# Designing a minibinder against a viral methyltransferase

The target is a methyltransferase from a viral metagenome, or possibly one domain of it.

Target sequence: MKMEGQYTFNNWYIPQRMMDGINRYLDYGVIPGGFLQAVICNDLMEAACRADIENRNNLPAFVAFFYHHTPSGCWGSQEKMLAWHERGGLTCN

Starting binder sequence: MIERLRELLEKAQKVAKDESSKMLLEFLSIILQGAGEDEEKLLENAIFIEMVLKQIAEKGKSEELRKAAEEMLKAFEEFKREVLQ

Computed backbone of the complex, before any changes:
């Protein structure tokens, strides 16, 4: 999935440096690092704990992105994340 | 009904001791302040508000925090019904 420009939601944004990991996960199912795994699994307390300062300050934008702009099958639980990984993301391998 | 949500949020903030809960509740404080008295503006953030409150009610580190989050979640669900009907 390709997005032009920086994703924003209200006054929050996804730092552009995080988009490569998000896109590799969406397109190919490549499991990202621990912060993004927590977001994908919808574990907000863990995401807040694992985030660096910039990601932590913008957590609502990450949640809004996955909720509004990604397939429901790719996020929401560890089971969904692992199934998305197994299928190879949007490209299905 | 927004003022009741602010009162319940303050109650939850007073009992939250861990950094994760504090940060999540601060996002709710920002959202409630930004909405003012505009109920529809508050509802633009309903999904995030509910996700935070549900997870604190389930995973909050103290019983007092979990109960405060559940109380606020119930009030928010009632607020949604009142505004959307």
């Amino acid at each position: 999935m390709k997005m032009e420009g920086q994703y924003t939601f209200n006054n929050w944004y996804i730092p552009q440096r995080m988009m490569d990991g998000i896109n590799r996960y969406l397109d190919y199912g490549v499991i990202p690092g621990g912060f993004l795994q927590a977001v994908i699994c919808n574990d907000l307390m863990e995401a807040a704990c694992r985030a660096d300062i910039e990601n932590r300050n913008n957590l609502p934008a990450f949640v809004a992105f996955f909720y509004h702009h990604t397939p429901s099958g790719c996020w929401g639980s560890q089971e969904k994340m692992l199934a998305w990984h197994e299928r190879g993301g949007l490209t299905c391998n | 009904m927004i003022e009741r949500l602010r009162e319940l949020l303050e109650k939850a903030q007073k009992v939250a001791k861990d950094e994760s809960s504090k940060m999540l509740l601060e996002f709710l404080s920002i959202i409630l302040q930004g909405a003012g008295e505009d109920e529809e503006k508050l509802l633009e953030n309903a999904i995030f508000i509910e996700m935070v409150l549900k997870q604190i009610a389930e995973k909050g580190k103290s019983e007092e925090l979990r109960k405060a989050a559940e109380e606020m979640l119930k009030a928010f669900e009632e607020f949604k019904r009142e505004v959307l009907q």

All structures here are computer models, and the binding effects are predicted from them rather than measured.

## Helix 3 and the target's Tyr67 and Asn42

Should the binder mutation I47V go into an affinity-maturation round? It's optional, as predicted binding seems unaffected. On helix 3, valine rests against the target's Tyr67 just as isoleucine does, so the extra carbon looks dispensable. The starting design remains the running best.

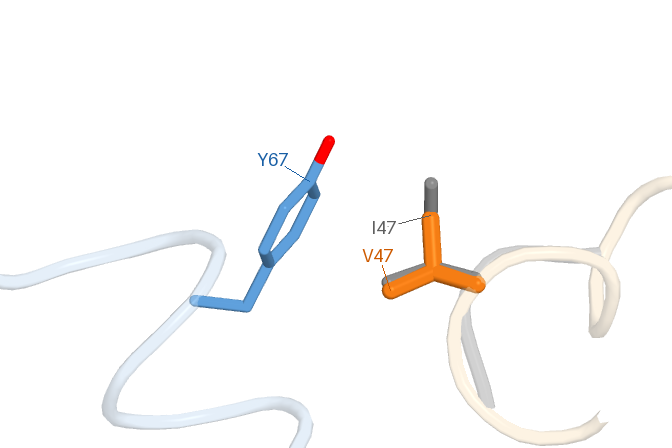
I47V beside the target's Tyr67, with the old side chain gray, the new one orange and target residues blue. Here and below, any dashes link polar atoms that lie close in one sampled model; the description keeps to bonds found in a majority of the models.

Do E44V, Q55I and I56W together compromise binding? Yes, severely, according to the prediction. The binder's Gln55 hydrogen-bonds to the backbone of target residues Asn42 and Leu44, which an isoleucine side chain cannot do, while its Glu44 and Ile56 only graze the target. Losing those bonds may matter, but the variant cannot be placed reliably, and no mutation can be singled out.

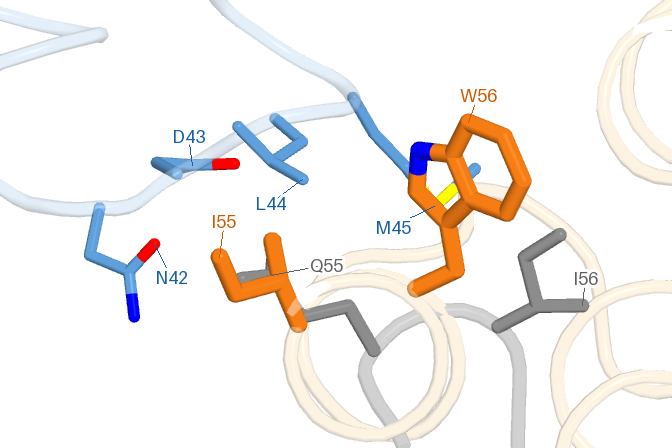
Q55I and I56W overlaid on the earlier pose, near target residues Asn42 to Met45.

## Around the target's Met45

What happens to binding with D18V, S20F and F48Y? It is predicted to get much weaker. In the running best, Asp18 brushes the target's Met45, Ser20 hydrogen-bonds to that residue's backbone, and Phe48 lies against the target's Pro60 and Val63. Bulkier side chains might crowd these sites, though the variant has no dependable pose to show it.

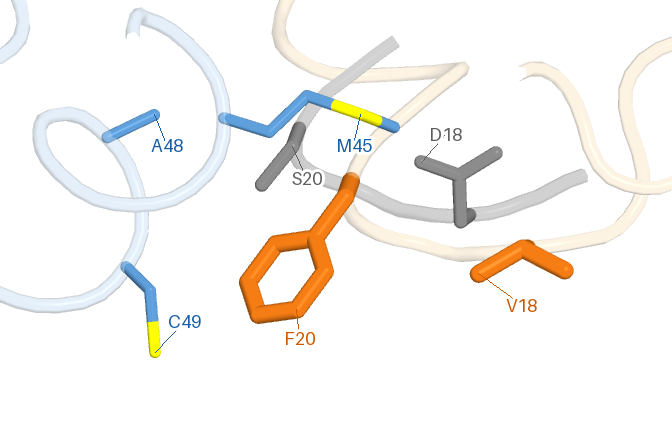
S20F and D18V with the target's Met45, Ala48 and Cys49.

Is the combination of D18S, L24G and I47A an upgrade? No, it's a large predicted downgrade. Leu24 on binder helix 2 covers the target's Leu44 and Met45, and glycine gives up that hydrophobic contact. Hydrogen bonds from the binder's Ser20 and Asn45 also disappear. Since its Asp18 had little contact to lose and Ala47 still reaches the target's Tyr67, L24G is the likeliest cause, though it isn't tested alone.

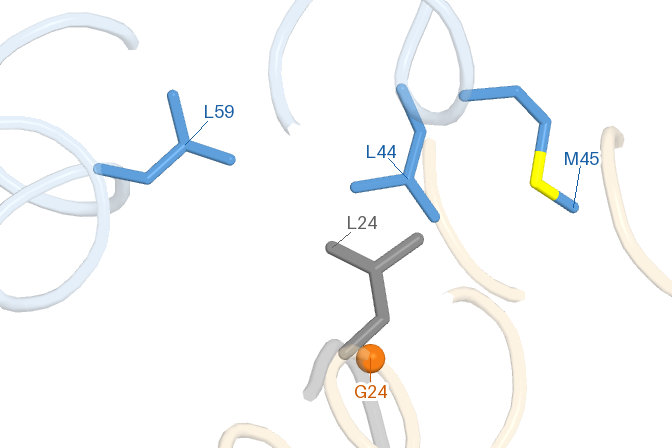
L24G with the target's Leu44, Met45 and Leu59.

Is the variant with I47V, M51L and Q55N an upgrade or a downgrade? A predicted upgrade, and it becomes the running best. Binder position 51 trades the target's Val63 and Trp75 for Asn42 and Leu44. The binder's shorter Asn55 keeps the hydrogen bonds to the target backbone at Asn42 and Leu44 and adds Met45, while its Ser20 loses that bond. With I47V neutral alone, a closer fit at 51, 55 or both plausibly explains the gain.

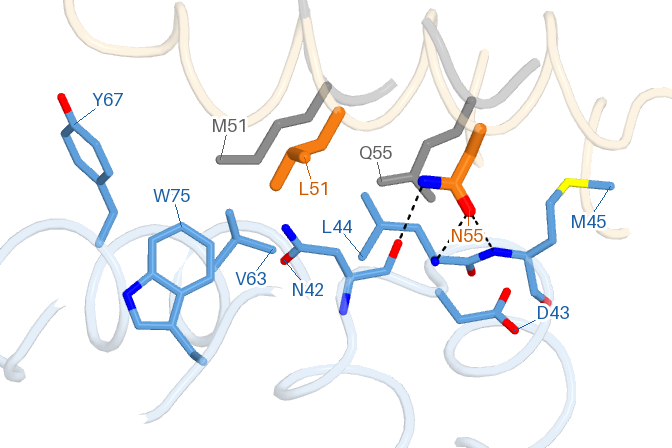
Q55N and M51L among the target's Asn42 to Met45, Val63, Tyr67 and Trp75.

## Helix 2 and the target's Arg56 to Pro60

True or false: compared with the running best, F27Y changes binding very little. False; predicted binding deteriorates. The binder's Phe27 nestles among the target's Trp12, Asn57, Leu59 and Pro60. Tyrosine hydrogen-bonds to the target's Arg56 backbone but leaves Trp12 and Asn57. Accommodating a hydroxyl on a rigid ring may cost more than the new bond returns.

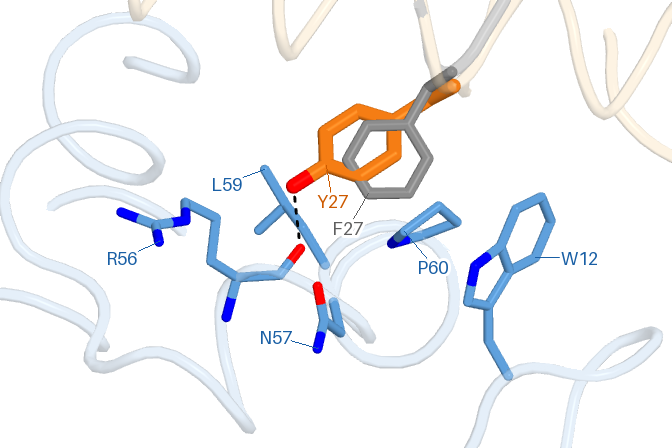
F27Y with the target's Trp12, Arg56, Asn57, Leu59 and Pro60.

Does F27R belong in an affinity-maturation round? It's optional, since computed binding is about the same, and Phe27 stays. Arginine keeps only the target's Asn57 among the ring's partners and hydrogen-bonds to it. That bond and new contacts from the binder's Ser20, Leu24 and Asn45 may offset the lost packing, so a ring is apparently not essential here.

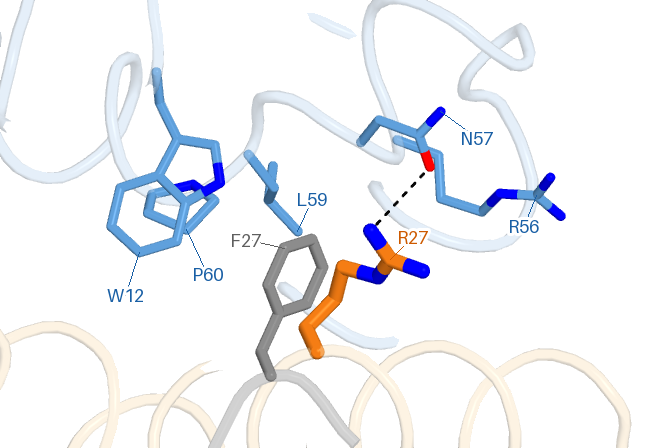
F27R with the target's Trp12, Arg56, Asn57, Leu59 and Pro60.

## The middle of helix 3

Does V47A compromise binding relative to the running best? No, it's predicted to match it, and Val47 stays. Even alanine reaches the target's Tyr67, suggesting that this contact needs little bulk.

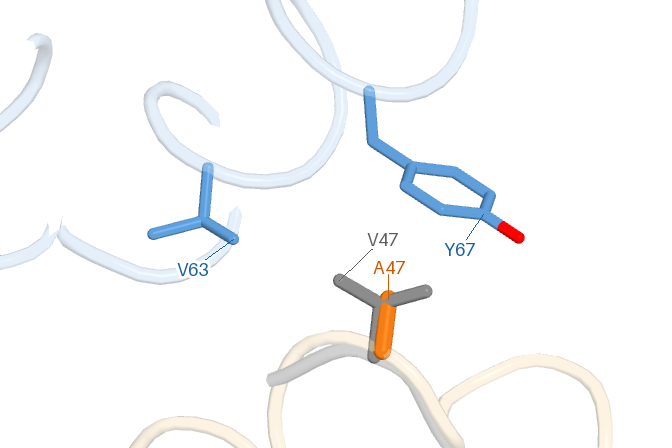
V47A with the target's Val63 and Tyr67.

What happens if we go with F48R, L51K and K59P? Modelled binding gets far weaker. Positive charges replace the binder's Phe48 and Leu51, which cover a largely hydrophobic patch around the target's Leu44. Proline removes the salt bridge to the target's Asp43 and tends to disrupt helices. The binder settles in a different pose, with its Arg48 paired to the target's Asp27, suggesting that the original site no longer suits it.

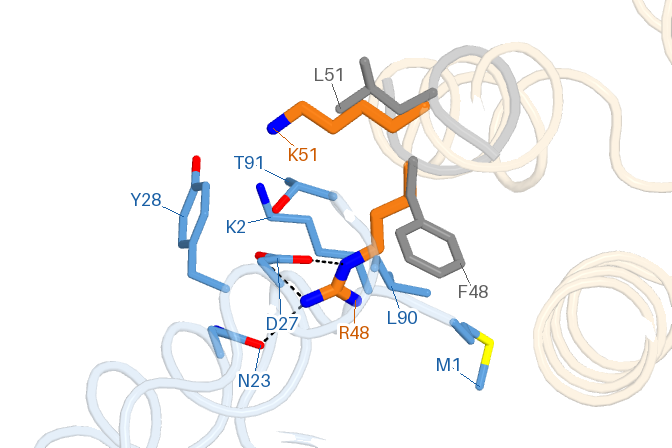
F48R and L51K near the target's Asn23, Asp27, Tyr28, Leu90 and Thr91, with the earlier binder superimposed.

Is V47I an upgrade? No, more of a predicted sidegrade, so valine is retained. Restoring isoleucine preserves the contact with the target's Tyr67, which seems content with any of these aliphatic partners.

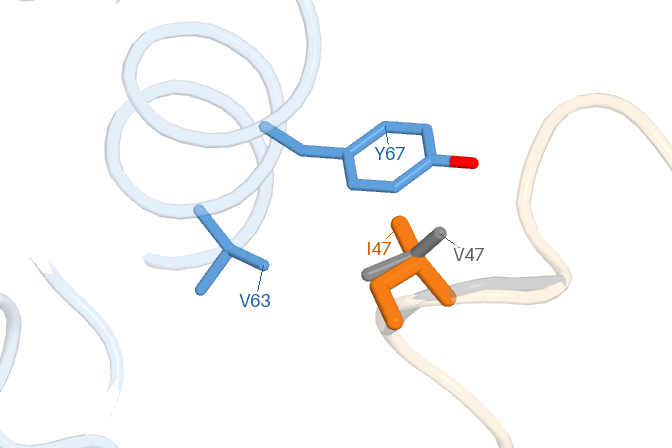
V47I with the target's Val63 and Tyr67.

## The target's loop from Phe9 to Trp12

For binding to the target, is N45Y an upgrade or a downgrade? An upgrade in the prediction, and it joins the running best. The binder's Asn45 hydrogen-bonds to the target's Asn10. Tyrosine also bonds there and lays its ring against the target's Phe9 and Trp12, probably helping by serving both the polar and aromatic parts of this loop. Nearby, the binder's Lys41 gains a hydrogen bond to Asn10, and its Ile30 takes over from Ile31 against Trp12.

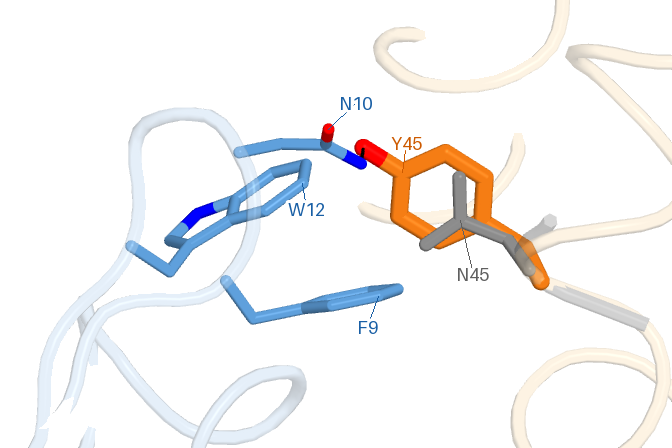
N45Y with the target's Phe9, Asn10 and Trp12.

True or false: I31G makes little difference to binding. False; predicted binding deteriorates sharply. The binder's Ile31 now only skims the target's Trp12, so its own contact hardly explains this. Glycine may destabilize helix 2, which would fit the loss of contacts from the binder's Ile30, Lys41 and Asn55.

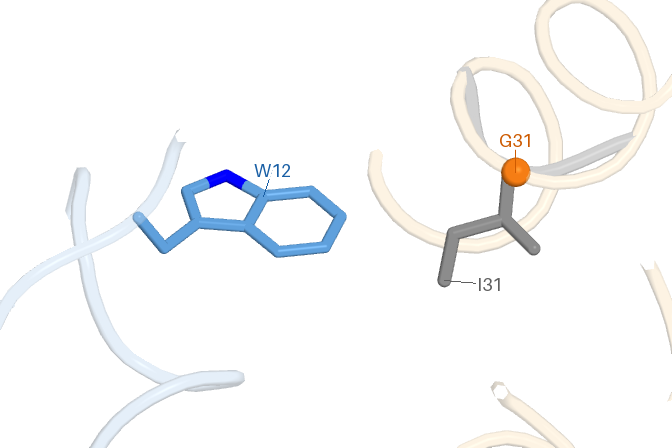
I31G with the target's Trp12.

## The hydrophobic center and its polar edges

Should F27L, E44D and K59I go into affinity maturation together? No, they are predicted to undermine binding badly. Of the ring's target partners, leucine keeps only Leu59. The shorter aspartate loses the hydrogen bond that the binder's Glu44 now makes to the target's Asn10, and isoleucine cannot form a salt bridge with the target's Asp43. Any of these losses could contribute.

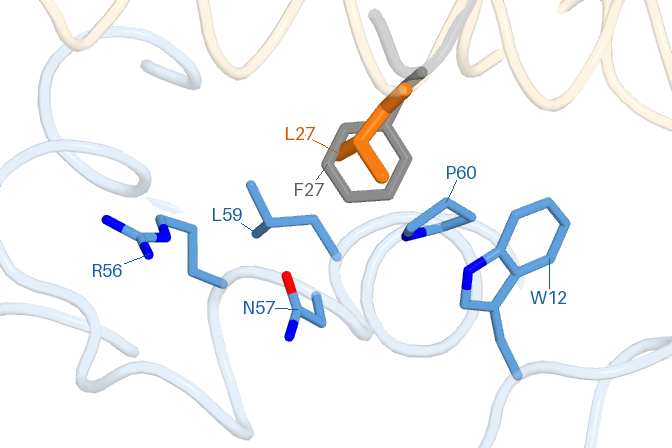
F27L with the target's Trp12, Arg56, Asn57, Leu59 and Pro60.

Does L51G compromise binding? Yes, it is expected to. The binder's Leu51 sits against the target's Asn42 and Leu44, which glycine scarcely reaches. The binder's Asn55 also loses its hydrogen bond to the Asn42 backbone, so leucine may both fill space and steady its neighbor one helical turn away.

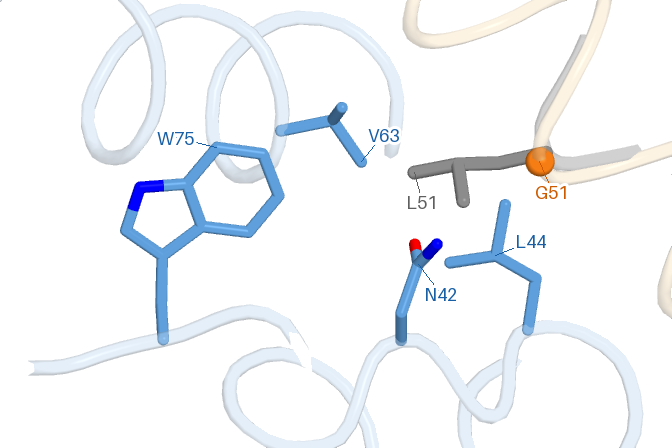
L51G with the target's Asn42, Leu44, Val63 and Trp75.

What becomes of binding with S20K, K41Y and F48Y? It gets much weaker in the model. The binder's Lys20 gains a salt bridge to the target's Glu46, and its Tyr48 keeps phenylalanine's partners. However, binder position 41 loses its bond to the target's Asn10, and the binder's Phe27 slips off the target's Leu59 and Pro60. A hydroxyl in this hydrophobic patch may be unwelcome, but the mutations' effects cannot be separated.

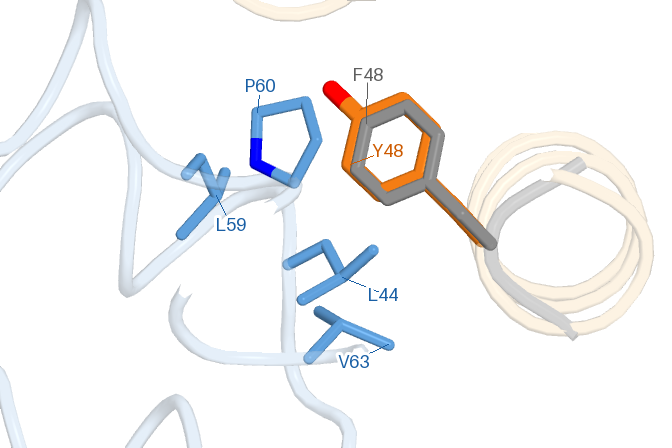
F48Y with the target's Leu44, Leu59, Pro60 and Val63.

Is K41F an upgrade? No, it's predicted to be a sideways move, and Lys41 stays. Phenylalanine gives up the hydrogen bond to the target's Asn10 and makes only glancing contact, which suggests that this bond contributes little.

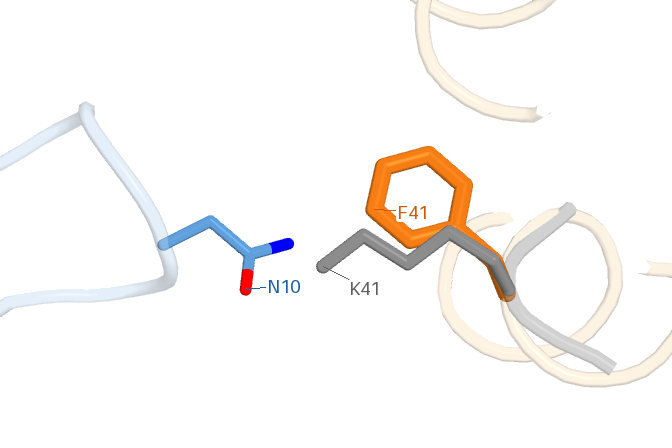
K41F with the target's Asn10.

## The whole interface

The best design overall carries N45Y, I47V, M51L and Q55N. It is predicted to bind better than the starting design, with a confidently modelled interface.

Final binder sequence: MIERLRELLEKAQKVAKDESSKMLLEFLSIILQGAGEDEEKLLEYAVFIELVLKNIAEKGKSEELRKAAEEMLKAFEEFKREVLQ

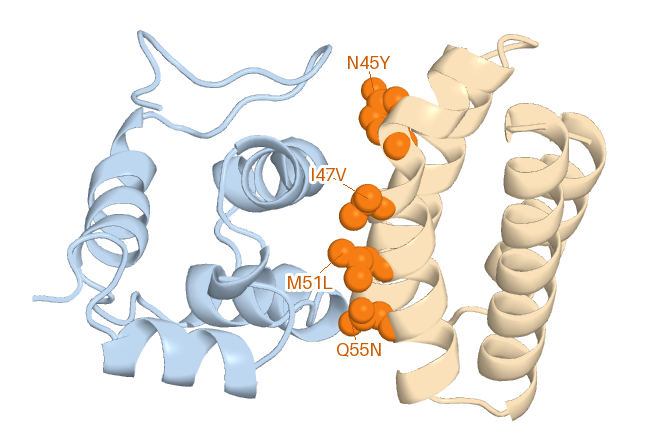
The final complex, with the target pale blue, the binder pale orange and the changed side chains as orange spheres.

The predictions favor a hydrophobic center, with the binder's Leu24, Phe48 and Leu51 covering the target's Leu44 and its surroundings. On one side, they favor a short amide at binder position 55 to bond with the target backbone, alongside Lys59 facing the target's Asp43. On the other, they favor tyrosine at binder position 45 to meet the target's Phe9, Asn10 and Trp12. The evidence for positions 24, 48, 55 and 59 comes only from combined mutations.

Elsewhere on the binder, position 47 accepts alanine, valine or isoleucine, position 41 lysine or phenylalanine, and position 27 phenylalanine or arginine. The predictions argue against tyrosine at 27 and glycine at 31 or 51, and more tentatively against glycine at 24 or added charges and hydroxyls in the hydrophobic center.